A lysine sits at the end of a loop in the target, a DUF306 domain-containing protein from Usitatibacter rugosus, just ahead of a short arginine-alanine-cysteine strand and a loop leucine. A 75-residue minibinder is modelled against this stretch. All structures and binding effects here are computed predictions, and none is an experimental finding.

Target sequence: MPEPVTLAGTGWTVPGAANPGAAARLEFSTTGRVTGFTGCNMLTGSYTYDGDRLEVAAATTKRACLGAGNEAEALMLAILAGRPRAAISGNKLILTTPDGKRLELDRN

Starting binder: SDKRYEFTIHIIREDGSKVTLDIIIIKTSEGIITVKIFAIDAEGNIKTYIFFFPDDGDNIVEVYFEGRIYTPILN

Backbone model:
């Protein structure tokens, strides 16, 4: 019933940022690399996806952002650290952790 | 042992109002950088932010506030 989820070779952007440069985003390579922007910091690392859970091991730059960028980063990092399930519905990627945190992204 | 650094940044917005950032940075012996920031507006309202970073030997933590980057030096 759920369609198979393919992350490799895809890119995604969190909607609602004040401008395009501020938007949090993730790119999943075909070679197991993830890169992105948390809303505050540049992010780079590796990922695996076994069809159920997304595992991410990544590092970020050391920028302390106050306000909206801080909030966006906190959510993205909590999601990525939480081994979320991935669901794709049309142009939406939905990441949901077992504890119920949820992040919705638009396909690039 | 832990190392503690304190900084104050005085910001004047385009409308002339002032914000003060009081910044405390602690580098622990356990290899963690803790950054605590008190953002104080002209009316005295305070917002507090706490950040944790791995201490990778780099002495730079950038602080982003309203479109500008400030770089406290931890030397």
């Amino acid at each position: 019933m759920p369609e198979p989820v393919t992350l490799a070779g895809t890119g995604w952007t969190v909607p609602g940022a004040a401008n395009p440069g501020a938007a949090a985003r993730l790119e999943f390579s075909t070679t197991g690399r993830v890169t992105g922007f948390t809303g505050c910091n540049m992010l780079t690392g590796s990922y695996t996806y076994d069809g159920d859970r997304l595992e991410v091991a990544a590092a970020t730059t050391k920028r302390a952002c106050l306000g909206a960028g801080n909030e966006a980063e906190a959510l993205m990092l909590a999601i990525l650290a939480g081994r979320p399930r991935a669901a794709i519905s049309g142009n939406k990627l939905i990441l949901t952790t077992p504890d119920g945190k949820r992040l919705e992204l638009d396909r690039n | 042992s832990d190392k503690r650094y304190e900084f104050t940044i005085h910001i004047i917005r385009e409308d002339g109002s002032k914000v003060t950032l009081d910044i405390i940075i602690i580098k622990t012996s356990e290899g963690i950088i803790t950054v605590k920031i008190f953002a104080i507006d002209a009316e005295g309202n305070i917002k507090t932010y706490i950040f944790f970073f791995p201490d990778d030997g780099d002495n730079i933590v950038e602080v982003y506030f309203e479109g500008r980057i400030y770089t406290p030096i931890l030397n």

The binder's fifth strand pairs with the target's backbone, with binder E62 hydrogen-bonding to target K62 and A64, and binder Y64 to target A64 and L66. Binder I37, Y49 and F65 gather around target L66, F51 rests on target A64, and F53 and D56 meet target K62. Replacements are always in the binder, and each variant is compared with the parent, the best design so far.

The first variant is Y64→E. Besides pairing through its backbone, the tyrosine lies against target R63 and C65. The replacement is predicted to stabilize the complex greatly. Glutamate keeps all these contacts, while binder I33 reaches target K62, F53 reaches target R63, and the backbone of binder I60 hydrogen-bonds to K62. A flexible acid near an arginine may let the strands settle together better, although no new salt bridge appears. This variant becomes the parent.

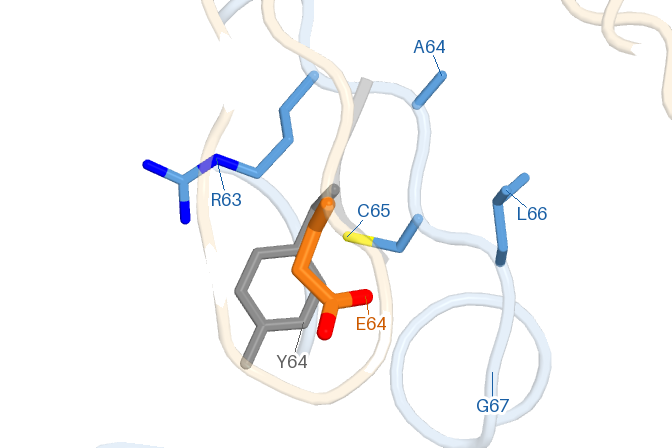
Y64→E beside target R63 through G67, with the old side chain gray, the new one orange and target residues blue. These views use one predicted model apiece and draw its polar contacts as dashes; the discussion ignores those that don't recur across predictions.

V61→T changes a loop valine that only grazes target K62. The complex is predicted to be strongly destabilized. Threonine forms a backbone hydrogen bond with K62, but binder D58 loses its salt bridge to that lysine, and I60 and E62 lose their backbone bonds to it. The polar residue seems to rearrange the loop, at a cost that small gains elsewhere do not repay.

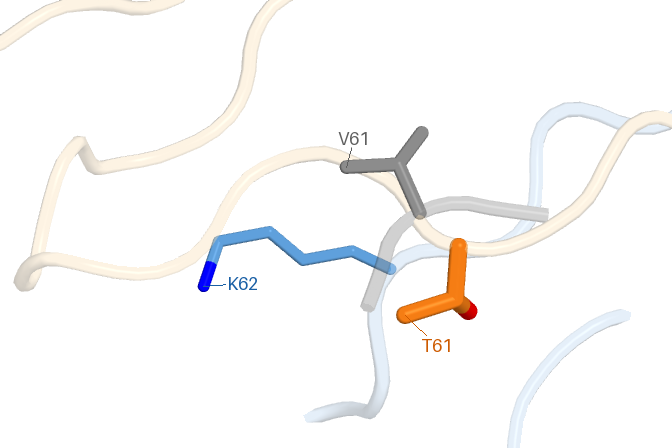
V61→T next to target K62.

F7→Y/V61→I/E64→D combines a first-strand position without steady target contact, the same loop valine, and the glutamate lying on target R63 and C65. Together they are predicted to destabilize the complex severely. Y7 makes no steady contact, I61 rests on target K62, and D64 retains the glutamate's contacts, yet binder I33 and I60 let go of K62. A looser hold on the lysine may be responsible, but no single replacement can be blamed.

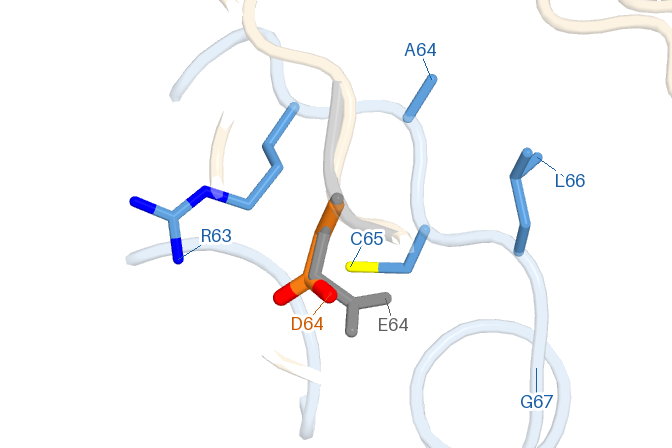
E64→D alongside target R63 through G67.

K18→R exchanges basic residues on the second strand, where the lysine has no lasting contact with the target. Predicted stability is essentially unchanged. Arginine also stays clear of the target, as suits a position outside the interface, and binder L21 leaves target L66 at no evident cost. The parent is retained.

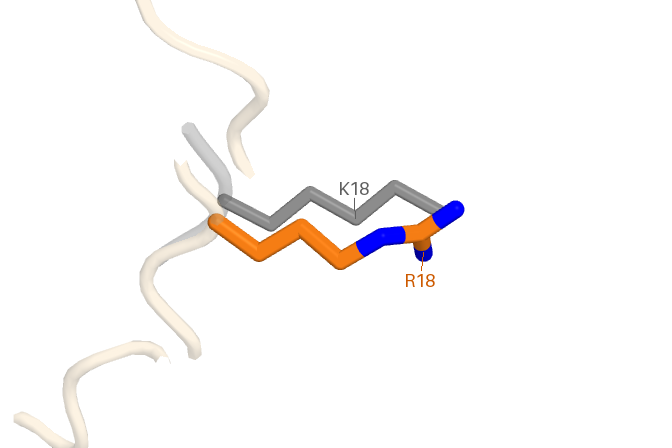
K18→R, with no target residue close enough to be drawn.

I37→L alters a third-strand residue that leans on target L66. This is predicted to destabilize the complex. Leucine still touches L66, but binder E64 loses its backbone bond to that residue and L21 loses contact with it, despite added packing by F51 and D56. The β-branched isoleucine probably suits the strand better and holds the target leucine where the backbones can pair.

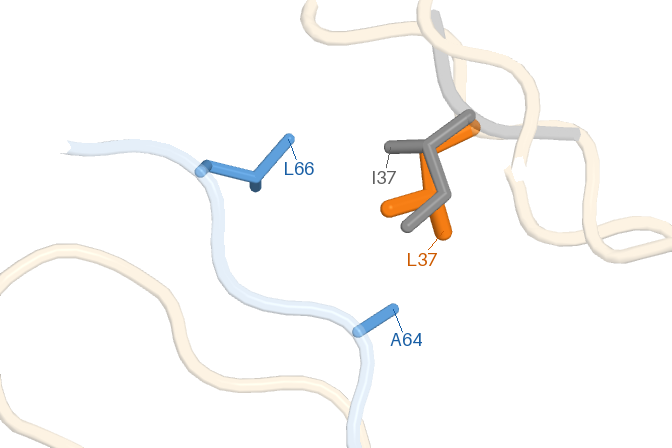
I37→L near target A64 and L66.

In F51→E/D58→W/I69→S, the original phenylalanine covers target A64 and L66, the aspartate forms a salt bridge with target K62, and the isoleucine lies on target R63. The prediction is a large destabilization, and the binder has no reliable placement from which to read contacts. Putting charge in a nonpolar patch, removing an ion pair and shrinking a packing residue could each contribute.

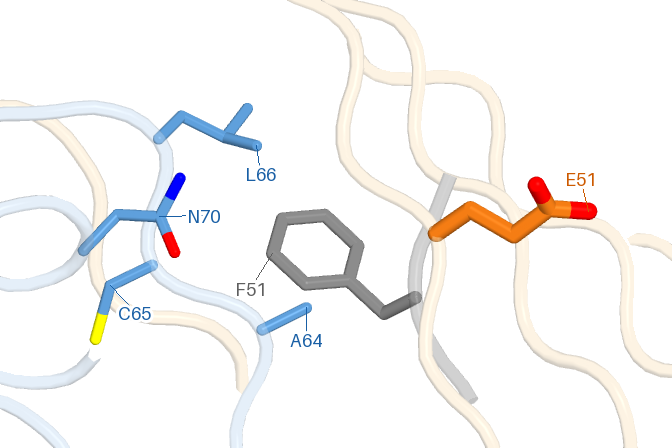
F51→E, laid onto the parent's pose, near target A64, C65, L66 and N70.

D58→R reverses the charge of the loop aspartate paired with target K62. It is predicted to destabilize the complex substantially. The salt bridge disappears, and although the backbone of R58 hydrogen-bonds to K62, that of binder I60 no longer does. The likely problem is a positive side chain beside a lysine that previously had an acidic partner there.

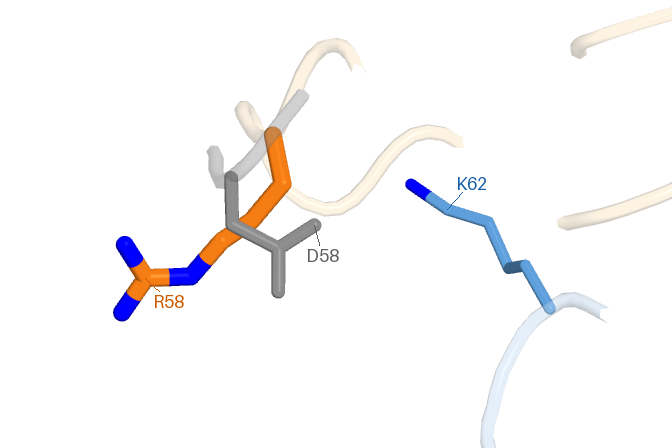
D58→R beside target K62.

F51→W/F53→L/E64→A changes both fourth-strand phenylalanines, which between them cover target K62, R63, A64 and L66, and the glutamate on target R63 and C65. A major destabilization is predicted, with the docking left uncertain. Enlarging one ring while removing the other may spoil the surface under the target strand, but this cannot be separated from the loss of the glutamate.

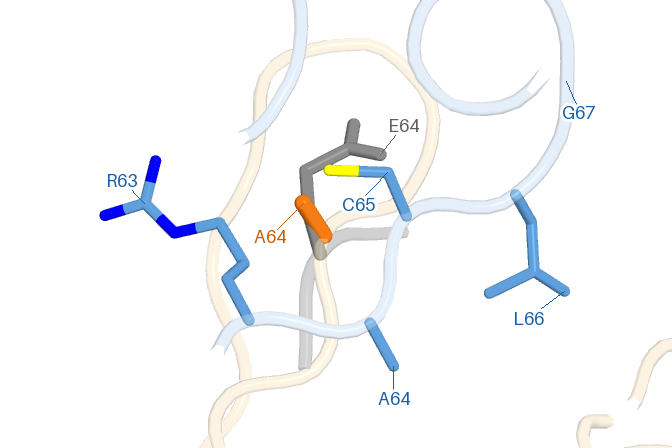
E64→A alongside target R63 through G67.

F65→H replaces a fifth-strand ring that touches target L66. The complex is predicted to be about as stable as before. Histidine keeps the contact, and binder E64 adds a side-chain hydrogen bond to the L66 backbone. A smaller, more polar ring apparently serves equally well here, and the parent stays as it is.

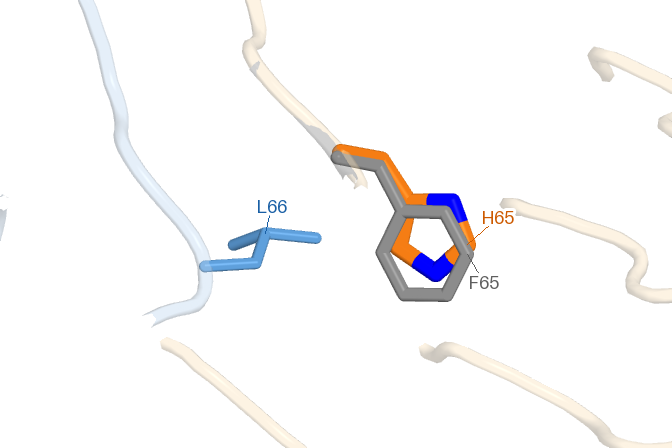
F65→H against target L66.

I69→Q concerns the sixth-strand isoleucine resting on target R63. The replacement is predicted to destabilize the complex sharply. Glutamine still lies against R63 and even hydrogen-bonds to it, but the bond from binder I60 to target K62 is lost. Isoleucine's particular shape may support the arginine in a way that an extra polar contact cannot replace.

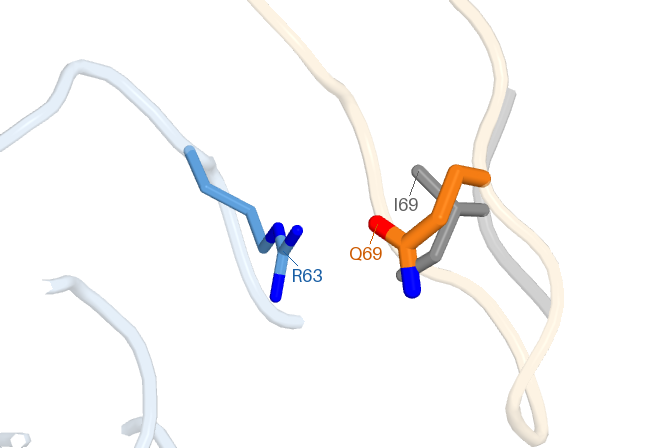
I69→Q beside target R63.

Next comes F53→Q/D56→A/I69→W. The phenylalanine spans target K62 to A64, the aspartate is paired with K62, and the isoleucine contacts target R63. The combination is predicted to be strongly destabilizing and yields no trustworthy binding arrangement. It plausibly strips both nonpolar and ionic support from the lysine while crowding the arginine, though the individual effects are unresolved.

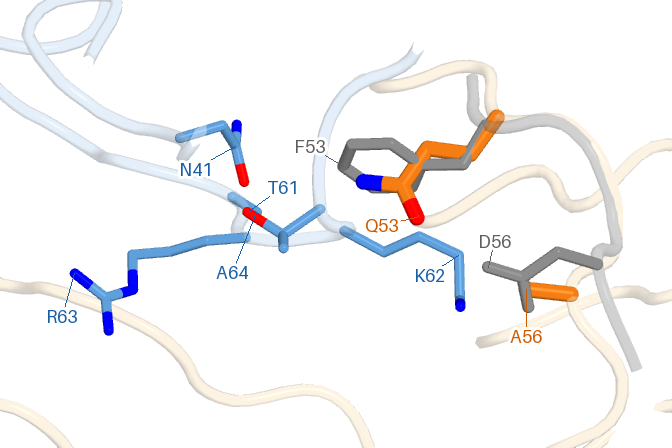
F53→Q and D56→A, laid onto the parent's pose, near target N41 and T61 through A64.

E62→S shortens a glutamate whose backbone pairs with target K62 and A64, and whose side chain lies along target R63 and forms a salt bridge with it. The complex is predicted to be destabilized. Serine preserves the strand pairing and hydrogen-bonds to R63, but the packing and the salt bridge go, as does the bond from binder I60 to K62. This suggests that glutamate's length and charge add something beyond the backbone pairing.

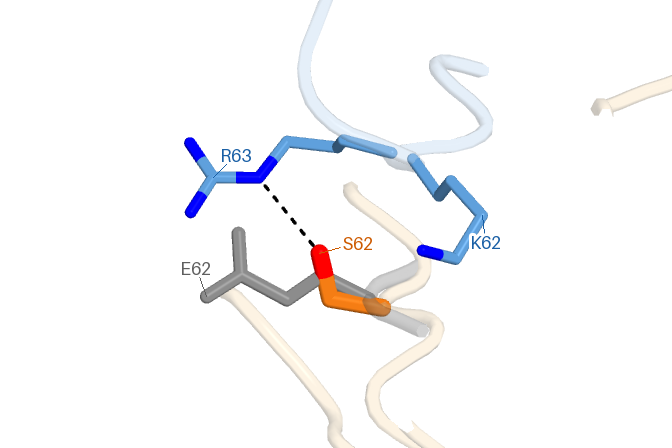
E62→S beside target K62 and R63.

F53→Y/E62→D/E64→R alters the ring beneath target K62 to A64 and both strand-pairing glutamates, which contact target R63. These replacements are predicted to destabilize the complex heavily, and no dependable pose emerges. A shorter acid and a new positive charge near the target arginine are reasonable suspects, although the tyrosine hydroxyl may also matter.

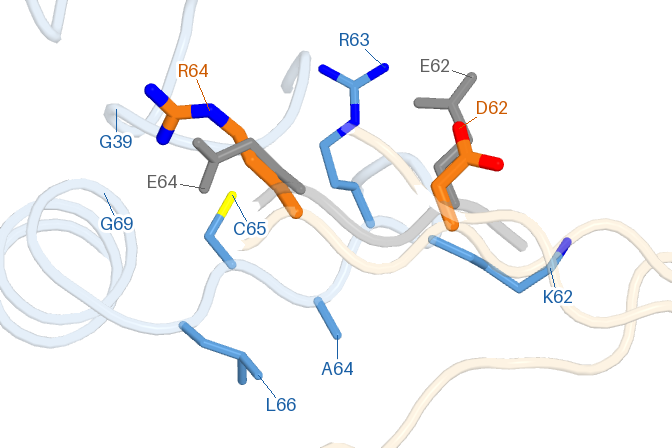
E62→D and E64→R near target G39, K62 through L66, and G69.

F53→W enlarges the ring that contacts target K62, R63 and A64. Here the prediction is a destabilized complex. Tryptophan touches the same residues and binder V63 gains contact with target L66, but binder I60 loses its hydrogen bond to K62. The bulkier ring may nudge the lysine away from the loop that holds it.

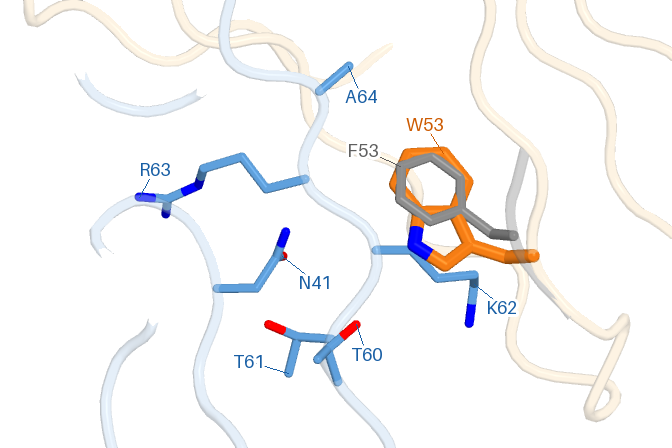
F53→W near target N41 and T60 through A64.

Y49→F/V61→Y/E62→A involves the fourth-strand tyrosine on target L66, the valine at the edge of target K62, and the glutamate paired with target R63. The set is predicted to destabilize the complex greatly, leaving the binder's position unclear. Alanine cannot form the salt bridge, which fits the earlier result with serine, but a large ring in the loop could add to the cost.

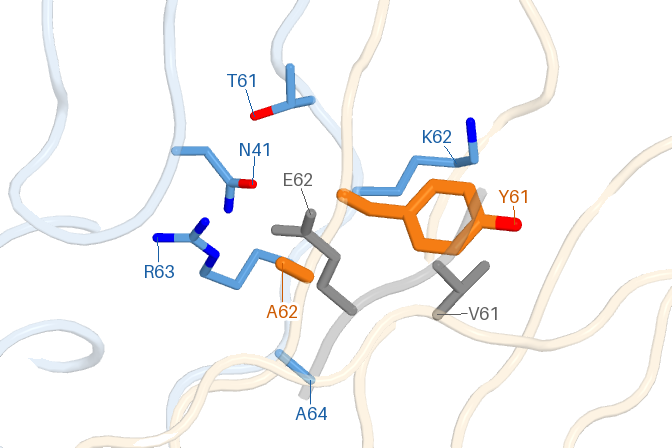
V61→Y and E62→A, laid onto the parent's pose, near target N41 and T61 through A64.

T8→I/A39→V/Y49→R changes first- and third-strand residues that lack steady target contact, along with the tyrosine on target L66. This variant is predicted to stabilize the complex. I8 remains out of contact, V39 just brushes L66, and R49 rests against it, presumably through its aliphatic stem. Binder F51 extends to target C65 and the E64 side chain hydrogen-bonds to the backbone of target L66 and G67, while binder L21 leaves L66. A closer fit around this loop, or the strand preference of isoleucine and valine, might explain the gain, but no replacement can be credited individually. All three are carried into the new parent.

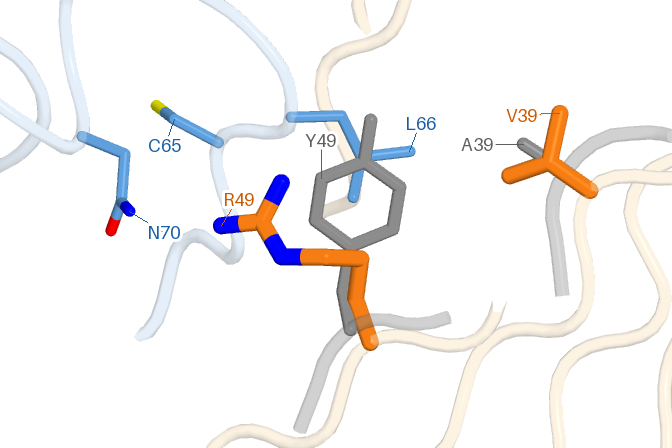
A39→V and Y49→R near target C65, L66 and N70.

I69→L swaps the isoleucine on target R63 for its isomer. The complex is predicted to be strongly destabilized. Leucine still contacts R63, but hydrogen bonds are lost from binder I60 to target K62 and from binder E64 to target G67. Taken with the glutamine result, this suggests that the position depends on β-branched shape, with hydrophobicity alone being insufficient.

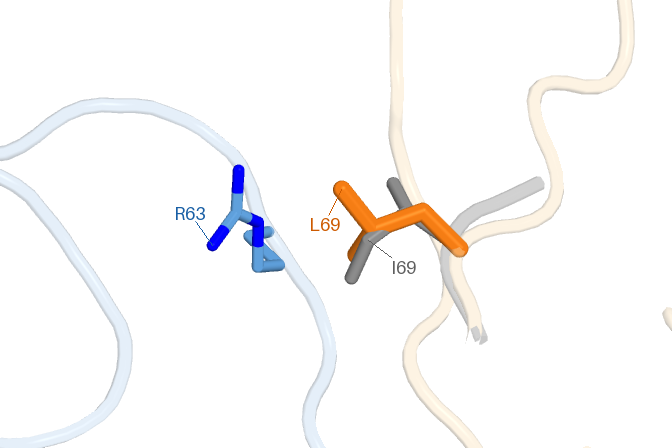
I69→L beside target R63.

In D56→N/V63→T/E64→R, the aspartate lies against target K62 in a salt bridge, the valine lightly touches target A64 and L66, and the glutamate contacts target R63 and C65 and bonds to the backbone as far as G67. A large destabilization is predicted, again without a credible docked arrangement. Removing two acids and adding an arginine probably works against this basic stretch, though each replacement's share is unknown.

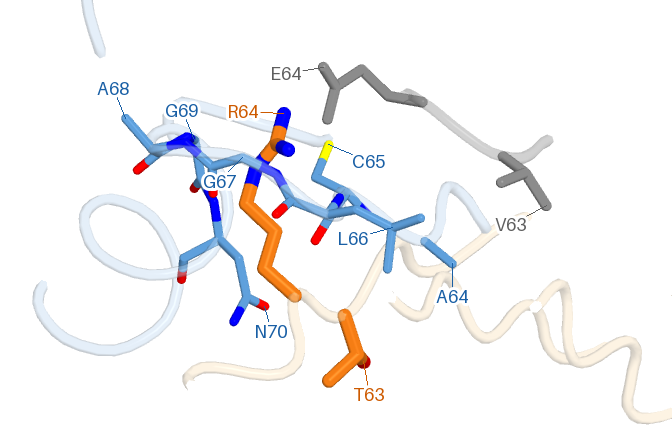
V63→T and E64→R, laid onto the parent's pose, near target A64 through N70.

D56→Q substitutes a longer, neutral amide for the aspartate that packs and pairs with target K62. It is predicted to destabilize the complex severely. Glutamine offers a hydrogen bond in place of the salt bridge, and binder I60 and V61 both lose their contacts with K62. The short, charged side chain likely positions the lysine for the rest of the loop.

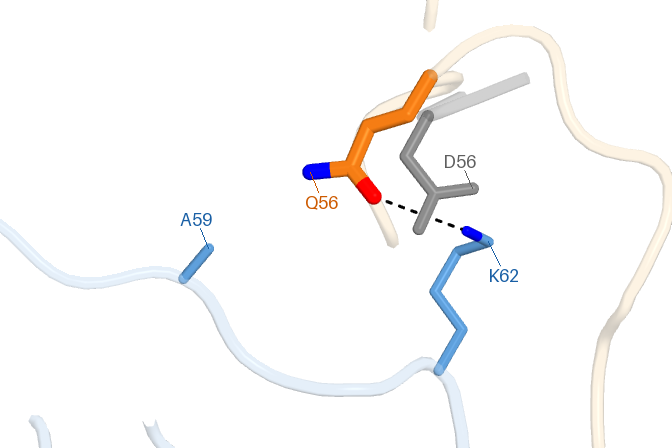
D56→Q near target A59 and K62.

The best design overall carries T8→I/A39→V/Y49→R/Y64→E. It is predicted to form a far more stable complex than the starting binder, and its interface is modelled with confidence.

Final binder: SDKRYEFIIHIIREDGSKVTLDIIIIKTSEGIITVKIFVIDAEGNIKTRIFFFPDDGDNIVEVEFEGRIYTPILN

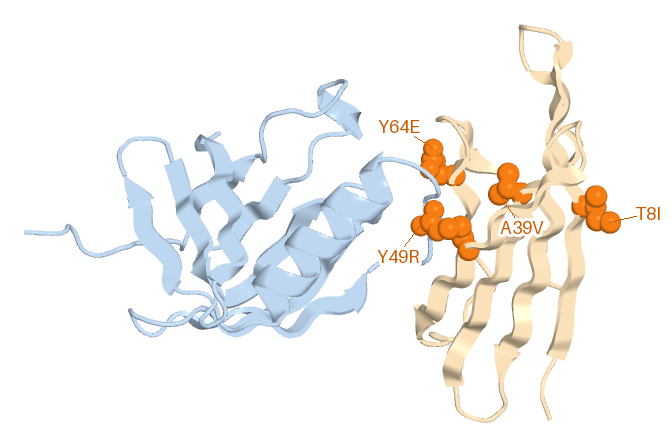
The whole final complex, with the target pale blue, the binder pale orange and side chains that differ from the start as orange spheres.

For this target, the predictions favor a binder strand that pairs with the backbone from K62 to L66 and carries glutamates at binder positions 62 and 64, near target R63. Isoleucine at binder position 69 is preferred against that arginine. Target K62 is best served by an acidic loop, with binder D56 and D58 supplying salt bridges, I60 a backbone hydrogen bond, and I33 and V61 nonpolar contact. The I60 bond is missing in many variants predicted to be less stable, so it is worth watching, though it may be a symptom rather than a cause.

The favored surface beneath the target strand is binder F51 and F53, with I37 against target L66. The edge around that leucine appears more tolerant, accepting histidine at binder position 65 and, alongside other replacements, arginine at 49. The predictions argue against neutralizing or reversing the acids that face target K62 and R63, enlarging binder F53, putting threonine at 61, or treating leucine as equivalent to isoleucine at 37 and 69.